# Reading a minibinder interface on a DUF4145 protein

The target is a DUF4145 domain-containing protein from Lactobacillales, and the sequence used here may be just one domain of it. Its binding site is mostly helical, with some loop residues, and mixes charged, polar and nonpolar side chains.

Target sequence: MGLDEIAGVGYRKSIEFLIKSYVIREHPDKKDQVESMFLGNVIKDDLTDIPRVQSLAQAAVWIGNDETHFTRIHDDKDIRDMKSFLEAAALFISANLKADEAAEFTASPES

Starting binder, 92 residues: SRIERQISVQVKAIRDDEDINLFDLIELMVKLAANGEEYESKFPVVFKRAKELGISFDDLKEQLKFQSKNSVYSEKERKGARKAIKIVEKNQ

Backbone model:
Amino acid sequence: MGLDEIAGVGYRKSIEFLIKSYVIREHPDKKDQVESMFLGNVIKDDLTDIPRVQSLAQAAVWIGNDETHFTRIHDDKDIRDMKSFLEAAALFISANLKADEAAEFTASPES
Amino acid sequence: SRIERQISVQVKAIRDDEDINLFDLIELMVKLAANGEEYESKFPVVFKRAKELGISFDDLKEQLKFQSKNSVYSEKERKGARKAIKIVEKNQ
């Protein structure tokens, strides 16, 4: 088993955790729904308000699927590109969460 | 129950959605196998969709074997993958 195949599985689990956790944090009422959905549907349906993260997550998932060669759509990308898109998505999400913290801080009369 | 809802949502997606991939099929099979023998009757939905997508029983088993051994997956997921392999083999 190649190192790229092992890394690709790890990145796919990371994408799923990252995306589903973010959506649930932003919309706690959707927890059961999001946990029930396939990751691709969560990306499609629940990231429409942040399309750059949606695009990054979708790109990473497509590369992960192509590593198995069963549903080849984007064969000019590899595991390094998957990692890059995942890292960019994680940075965007981290920045949004920090901005939420700042907004809560500046809105609190006792902060 | 919560697991029944999760299975119902994913079965509908497997039947109806155009962008289903190998990992979606595997996720549902592992979930069906891990949560009770009563869900085995839903495996034909996966097999029908796999055929439509050109995904063979050998393709399914290869990914299930990988998941059954990889520590990234939980023990429940690994056990489910092992059970799903047996179910696939019964239907070959």
């Amino acid at each position: 088993m190649g190192l790229d195949e092992i890394a690709g599985v790890g990145y796919r689990k990371s994408i799923e955790f990252l995306i589903k956790s973010y959506v649930i944090r932003e919309h706690p009422d959707k927890k059961d729904q999001v946990e029930s959905m396939f990751l691709g549907n969560v990306i499609k349906d629940d990231l429409t308000d942040i399309p750059r993260v949606q695009s990054l997550a979708q790109a990473a998932v497509w590369i992960g699927n192509d590593e198995t060669h069963f549903t080849r759509i984007h064969d000019d990308k590899d595991i390094r590109d998957m990692k890059s898109f995942l890292e960019a998505a994680a940075l965007f999400i981290s920045a949004n969460l920090k901005a939420d913290e700042a907004a809560e801080f500046t809105a609190s009369p006792e902060s | 129950s919560r697991i029944e809802r999760q299975i119902s949502v994913q079965v509908k997606a497997i039947r109806d959605d155009e962008d289903i991939n190998l990992f979606d099929l595997i996720e549902l099979m592992v979930k069906l196998a891990a949560n009770g023998e009563e869900y085995e009757s839903k495996f034909p939905v996966v097999f029908k969709r796999a055929k439509e997508l050109g995904i063979s029983f050998d393709d399914l088993k290869e990914q299930l074997k990988f998941q059954s051994k990889n520590s990234v997956y939980s023990e429940k997921e690994r056990k489910g993958a092992r059970k799903a392999i047996k179910i696939v083999e019964k239907n070959q």

All structures and binding effects here are predictions, obtained by evaluating modelled interfaces, and none is measured. Each trial makes a few swaps in the binder and is compared with the reference, the best design up to that point.

## Around target Arg12 and Val9

Trial 1 changes Phe23 to Tyr in helix 2 and Val72 to Ile in a loop, and ranks higher than the start. Phe23 lies against target Arg12, Asn65 and Thr68, while Tyr23 keeps only Arg12 in this model. The longer Ile72 retains target Lys13 and also reaches target Val9. That added nonpolar contact may help, though neither swap is tested alone. Both enter the reference.

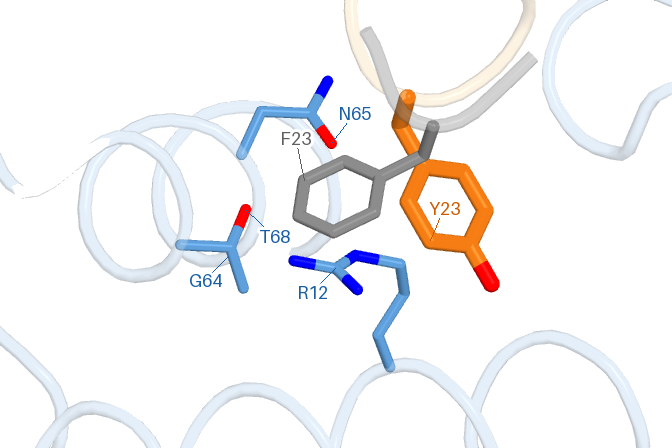
Phe23 to Tyr beside target Arg12, Asn65 and Thr68, with the old side chain gray, the new one orange and target residues blue. The close-ups each come from a single predicted structure, whose polar contacts are dashed; some don't hold up in repeat predictions, and the text doesn't count them.

Trial 2 makes three loop swaps, Ile20 to Met, Asn21 to Leu and Tyr73 to Phe, and ranks far lower. In the reference, Ile20 rests on target Phe38, Asn21 grazes target Asn65, and Tyr73 meets target Val9. The variant cannot be placed reliably, so it has no new contacts to interpret.

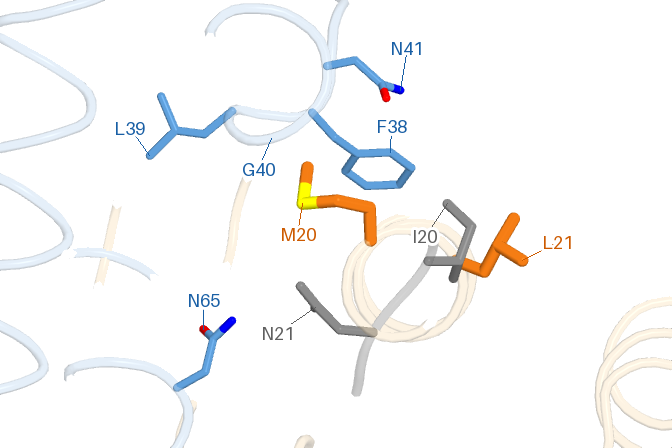
Ile20 to Met and Asn21 to Leu, overlaid on the earlier pose near target Phe38, Asn41 and Asn65.

With Asn21 to Asp in the loop and Phe66 to Lys in helix 4, trial 3 makes the modelled interaction stronger. Where Asn21 only brushes target Asn65, Asp21 hydrogen-bonds to it and forms a salt bridge with target Arg12, as binder Asp24 now does too. Lys66 gives up the ring's contact with target Val9 but pairs with target Glu5. Each swap supplies a complementary charge, a plausible reason for the gain, and both are kept.

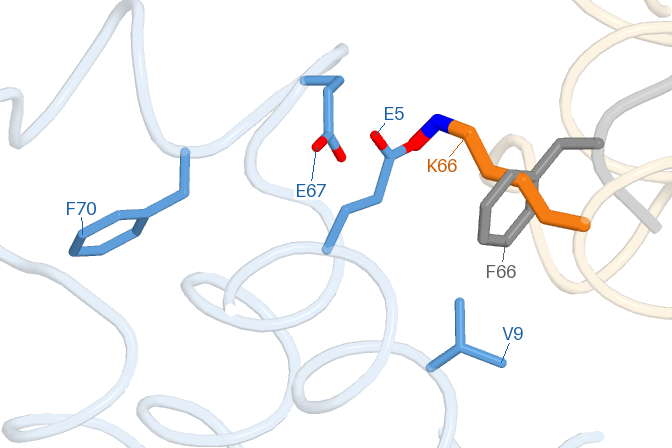
Phe66 to Lys near target Glu5, Val9, Glu67 and Phe70.

Trial 4 restores two starting residues, Asp21 to Asn and Tyr23 to Phe, and the ranking falls steeply. Neutral Asn21 loses the salt bridge to target Arg12 and the hydrogen bond to target Asn65. Phe23 still lies against both and adds target Gly64. The lost charge is a likely cause, although the missing hydroxyl may also matter.

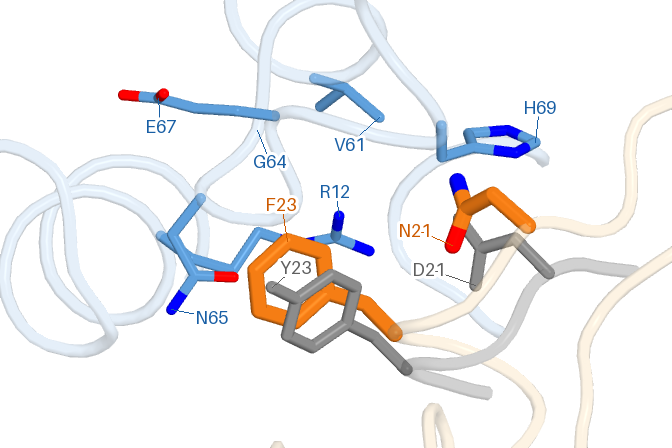
Tyr23 to Phe and Asp21 to Asn near target Arg12, Gly64 and Asn65.

Trial 5, Asp16 to Glu in helix 1 with Tyr73 to Phe, ranks higher. Neither acid at position 16 has a steady partner, and Phe73 covers target Val9 and Lys13 just as Tyr73 does. Binder Arg5 gains a salt bridge with target Asp32, but the swapped residues' own contacts do not explain the result. Both swaps carry forward, so Phe73, also present in trial 2, is acceptable in this setting.

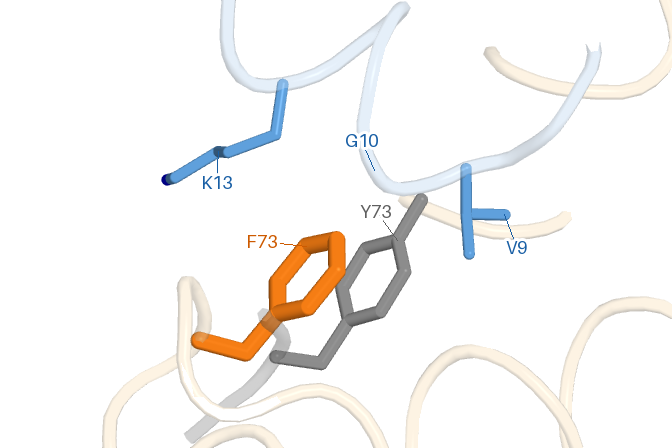
Tyr73 to Phe beside target Val9, Gly10 and Lys13.

## Helices 1 and 2 and the target's Phe38 region

Trial 6 combines Ala13 to Glu in helix 1, Asp21 to Asn, and Glu27 to Asp in helix 2. It ranks far lower, and its placement is uncertain. In the reference, Ala13 and Glu27 both touch target Phe38. A larger, charged residue at 13 may fit poorly against that ring, and Asn21 again removes a charge facing target Arg12.

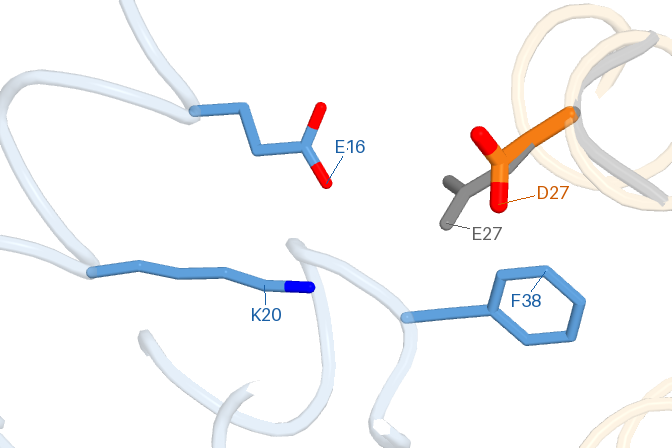
Glu27 to Asp, superimposed on the earlier pose near target Glu16, Lys20 and Phe38.

In trial 7, Arg2 to Phe in helix 1 and Glu38 to Gln in helix 3 make the modelled interaction weaker. Arg2 forms a salt bridge with target Glu35, whereas Phe2 merely leans on target Asp32. Binder position 38 has no lasting contact either way. An aromatic ring probably suits this acidic patch less well, even though binder Gln6 gains a hydrogen bond to the backbone of target Glu35.

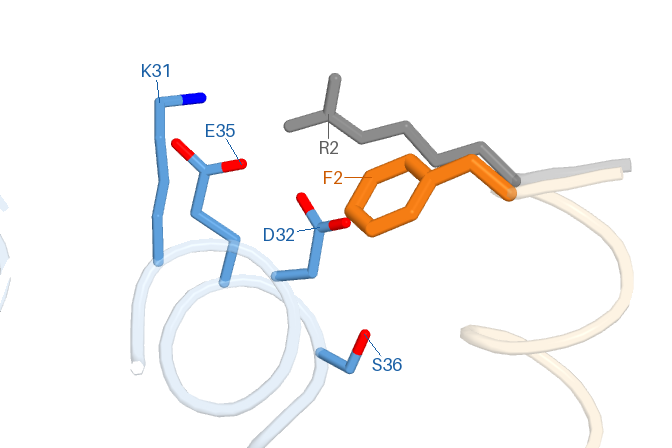
Arg2 to Phe among target Lys31, Asp32, Glu35 and Ser36.

Trial 8 tries Asp17 to Ser in a loop, Asp24 to Phe in helix 2 and Glu77 to Arg in helix 5, and lands far below the reference. No dependable binding arrangement emerges. The swaps remove the acids that engage target Asn41, Arg12 and Lys13, respectively, and Arg77 could repel that lysine. Their separate costs are unknown.

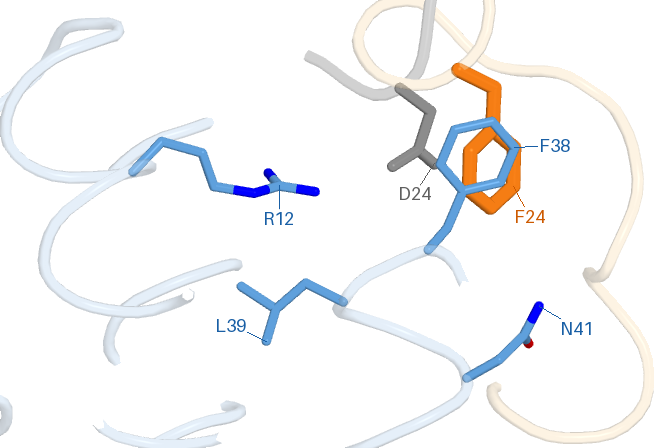
Asp24 to Phe, laid onto the earlier pose near target Arg12, Phe38 and Asn41.

Val9 to Ala in helix 1 and Asp17 to Gln, in trial 9, make the modelled interaction much weaker. The original residues contact target Ser36 and Asn41, respectively. The variant docks differently, with Ala9 against target Leu3 and Gln17 touching target Tyr11 and hydrogen-bonding to the backbone of target Val9. The old contacts may therefore help set the binder's position.

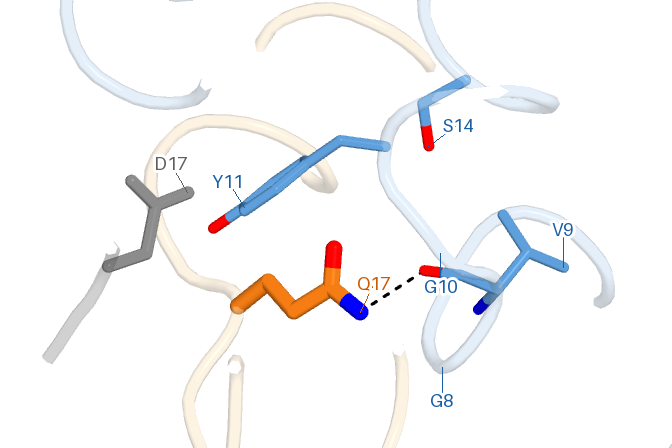
Asp17 to Gln near target Val9 and Tyr11, with the old binder laid onto the new pose.

Trial 10 brings together Gln10 to Met in helix 1 with Leu22 to Ile and Asp24 to Glu in helix 2, and ranks much lower. Met10 still touches target Phe38 but cannot make glutamine's hydrogen bond to the backbone of target Ser36. Ile22 loses a faint contact with target Thr68. Glu24 keeps its partners, yet binder Asp21 loses target Arg12, Ile20 leaves target Phe38, and Tyr23 leaves target Thr68. Even conservative swaps can apparently unsettle their neighbours.

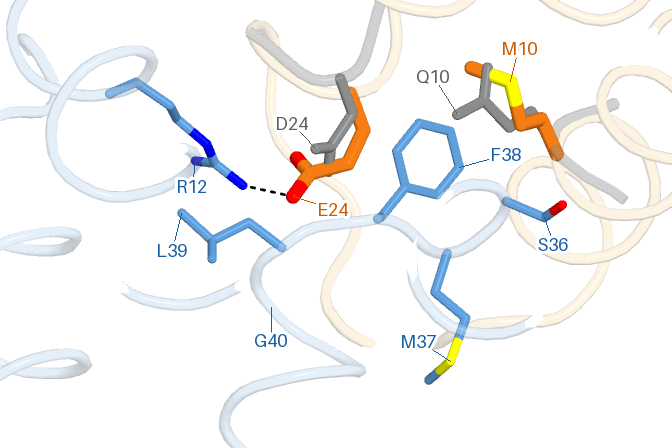
Asp24 to Glu and Gln10 to Met near target Arg12, Ser36 and Phe38.

## Helix 4 and the surface around target Val9

Trial 11 pairs Ile14 to Val in helix 1 with Gln67 to Val in helix 4, and the ranking drops sharply. Ile14 normally meets target Phe38, and Gln67 meets target Val9. The variant has no trustworthy placement. Valine is shorter than both and is a poor helix former, so reach or helix stability could be at fault.

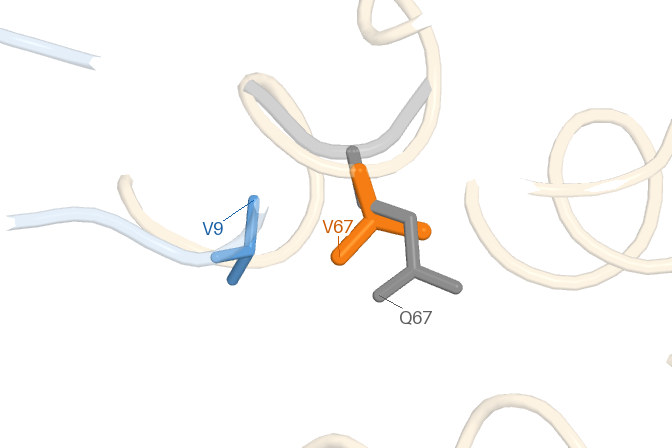
Gln67 to Val, overlaid on the earlier pose beside target Val9.

For trial 12, Glu62 to Arg and Gln63 to Tyr in helix 4 join Asn70 to Met in the following loop, and the modelled interaction gets stronger. Previously without a steady partner, position 62 now forms a salt bridge with target Glu5. Tyr63 keeps glutamine's contact with target Val9, adds target Thr68, and both touches and hydrogen-bonds to Glu5. Met70 settles against target Ile6 and Val9, where Asn70 only skims target Glu5 and Gly10.

Binder Lys66 also engages target Glu5 and Ile6, while binder Arg5 loses its bridge to target Asp32. Better charge matching and nonpolar coverage probably share the credit, and all three swaps join the reference.

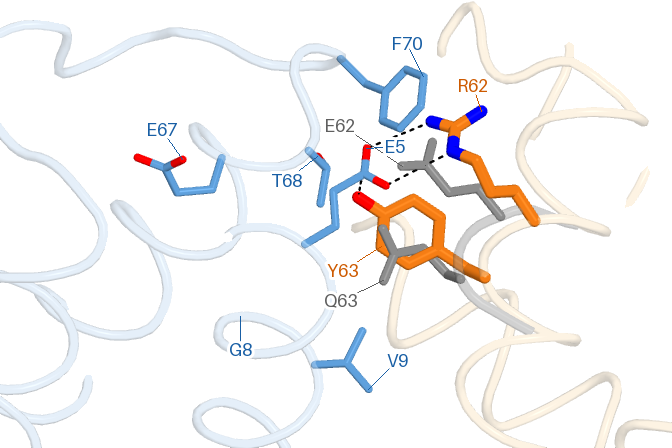
Gln63 to Tyr and Glu62 to Arg near target Glu5, Val9 and Thr68.

## The binder's loops and helix 2

Trial 13, Asp21 to Thr with Phe73 to Val, ranks far lower. Thr21 still touches target Asn65 but loses the hydrogen bond to it and the salt bridge to target Arg12. The smaller Val73 keeps target Lys13 but not Val9. Binder Tyr23 gains contacts with target Gly64 and Asn65, which apparently cannot offset these losses or those of binder Tyr63, Lys66 and Met70 around target Glu5 and Ile6.

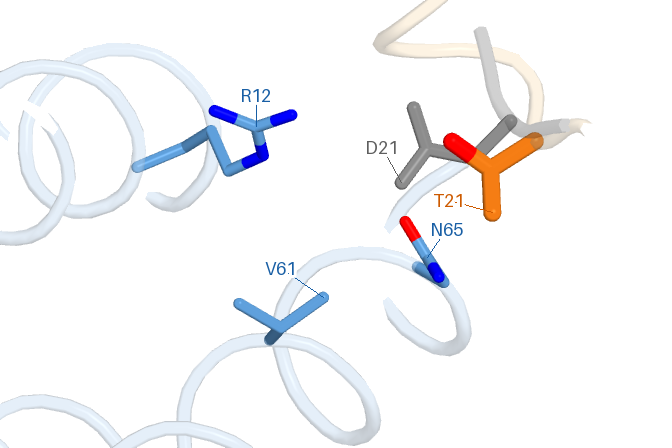
Asp21 to Thr near target Arg12, Val61 and Asn65.

Gln10 to Glu and Asp21 to Val make up trial 14, where the modelled interaction is much weaker and the docking unresolved. Glutamate lacks the amide that can donate a hydrogen bond to the backbone of target Ser36. Valine offers neither charge for target Arg12 nor a polar group for target Asn65. Either loss could matter.

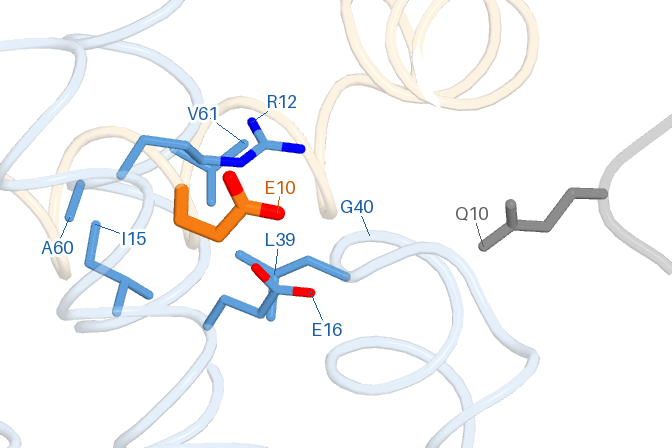
Gln10 to Glu, laid onto the earlier pose with target Arg12, Glu16, Leu39 and Val61 among the residues drawn.

Trial 15 tests Glu27 to Leu and Phe73 to Ile, and ranks well below the reference, by a large margin. Glu27 touches target Phe38 but sits near the like-charged target Glu16, which leucine would not repel. Phe73 covers target Val9 and Lys13, perhaps better than a branched side chain can. With no reliable model of the complex, the effects cannot be separated.

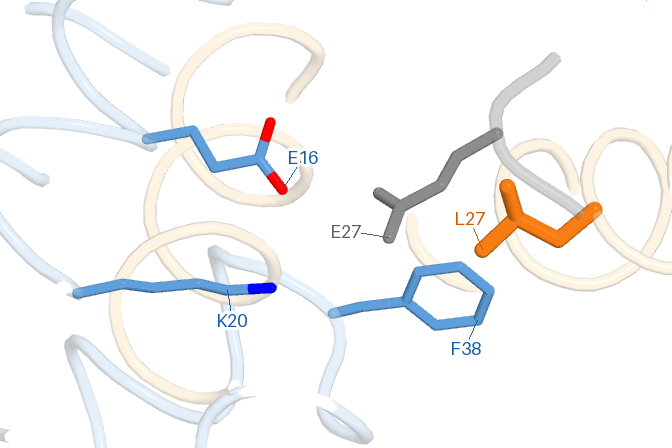
Glu27 to Leu, superimposed on the earlier pose near target Glu16, Lys20 and Phe38.

In trial 16, Tyr23 to Val and Tyr63 to Gly leave the modelled interaction far weaker. Val23 retains target Arg12 but no longer reaches target Val9 or Thr68. Gly63, lacking a side chain, loses target Glu5, Val9 and Thr68. Binder Arg2 also loses its salt bridge, now with target Asp32. Removing both rings probably leaves the surface they share poorly covered.

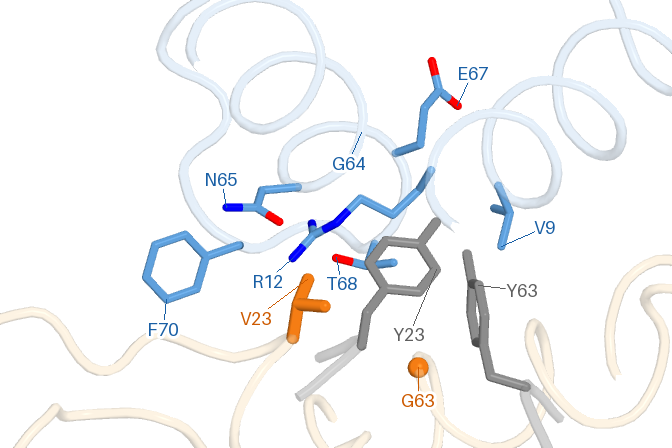
Tyr23 to Val and Tyr63 to Gly near target Val9, Arg12 and Thr68.

Trial 17 changes Ile20 to Leu and Tyr23 to Phe, and ranks far lower, with no secure placement. In the reference, Ile20 touches target Phe38, and Tyr23 spans target Val9, Arg12 and Thr68. Side-chain shape or the hydroxyl may matter, but the contacts do not explain so large a drop.

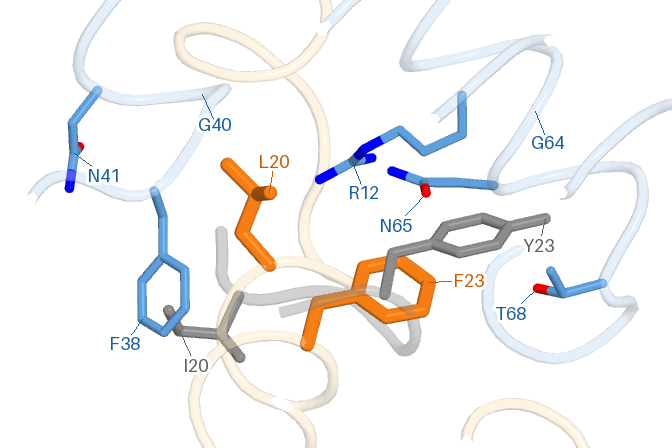
Tyr23 to Phe and Ile20 to Leu, overlaid on the earlier pose near target Arg12, Phe38 and Thr68.

## The whole interface

The best design is the one from trial 12, which also carries the swaps of trials 1, 3 and 5. It ranks far higher than the start, and its interface is predicted with confidence.

Final binder: SRIERQISVQVKAIREDEDIDLYDLIELMVKLAANGEEYESKFPVVFKRAKELGISFDDLKRYLKKQSKMSIFSEKERKGARKAIKIVEKNQ

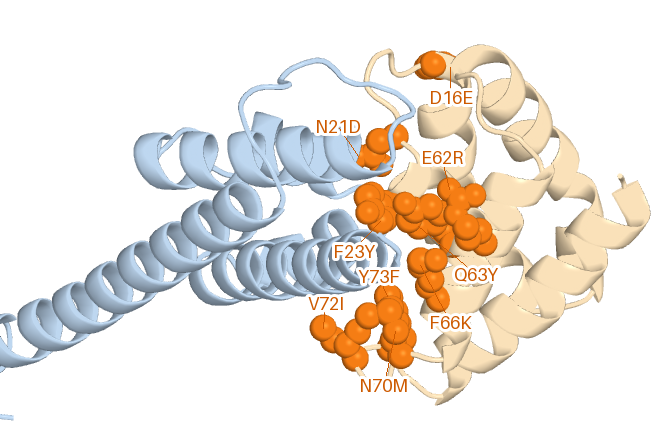
The final complex, with the target pale blue, the binder pale orange, and side chains that differ from the start as orange spheres.

The predictions favor matching the target's charges. Binder Asp21 and Asp24 face target Arg12, Glu77 faces target Lys13, Arg62 and Lys66 face target Glu5, and Arg2 faces the acidic patch at target Asp32 and Glu35. Position 21 gives the most repeated signal: every variant that replaces its aspartate ranks far lower, though always alongside other swaps.

They also favor broad coverage of the target's nonpolar surfaces. Binder Tyr23, Tyr63, Met70 and Phe73 surround target Val9, with Ile72 nearby on target Lys13. Binder Ala13, Ile14 and Ile20 lie against target Phe38, flanked by hydrogen bonds from Gln10 to the backbone of target Ser36 and from Asp17 to target Asn41.

The predictions argue against neutralizing or reversing the paired charges, shrinking the aromatic rings, or removing those hydrogen bonds. Around target Phe38, they favor leaving the fit alone, since even variants with similar replacements there rank far lower.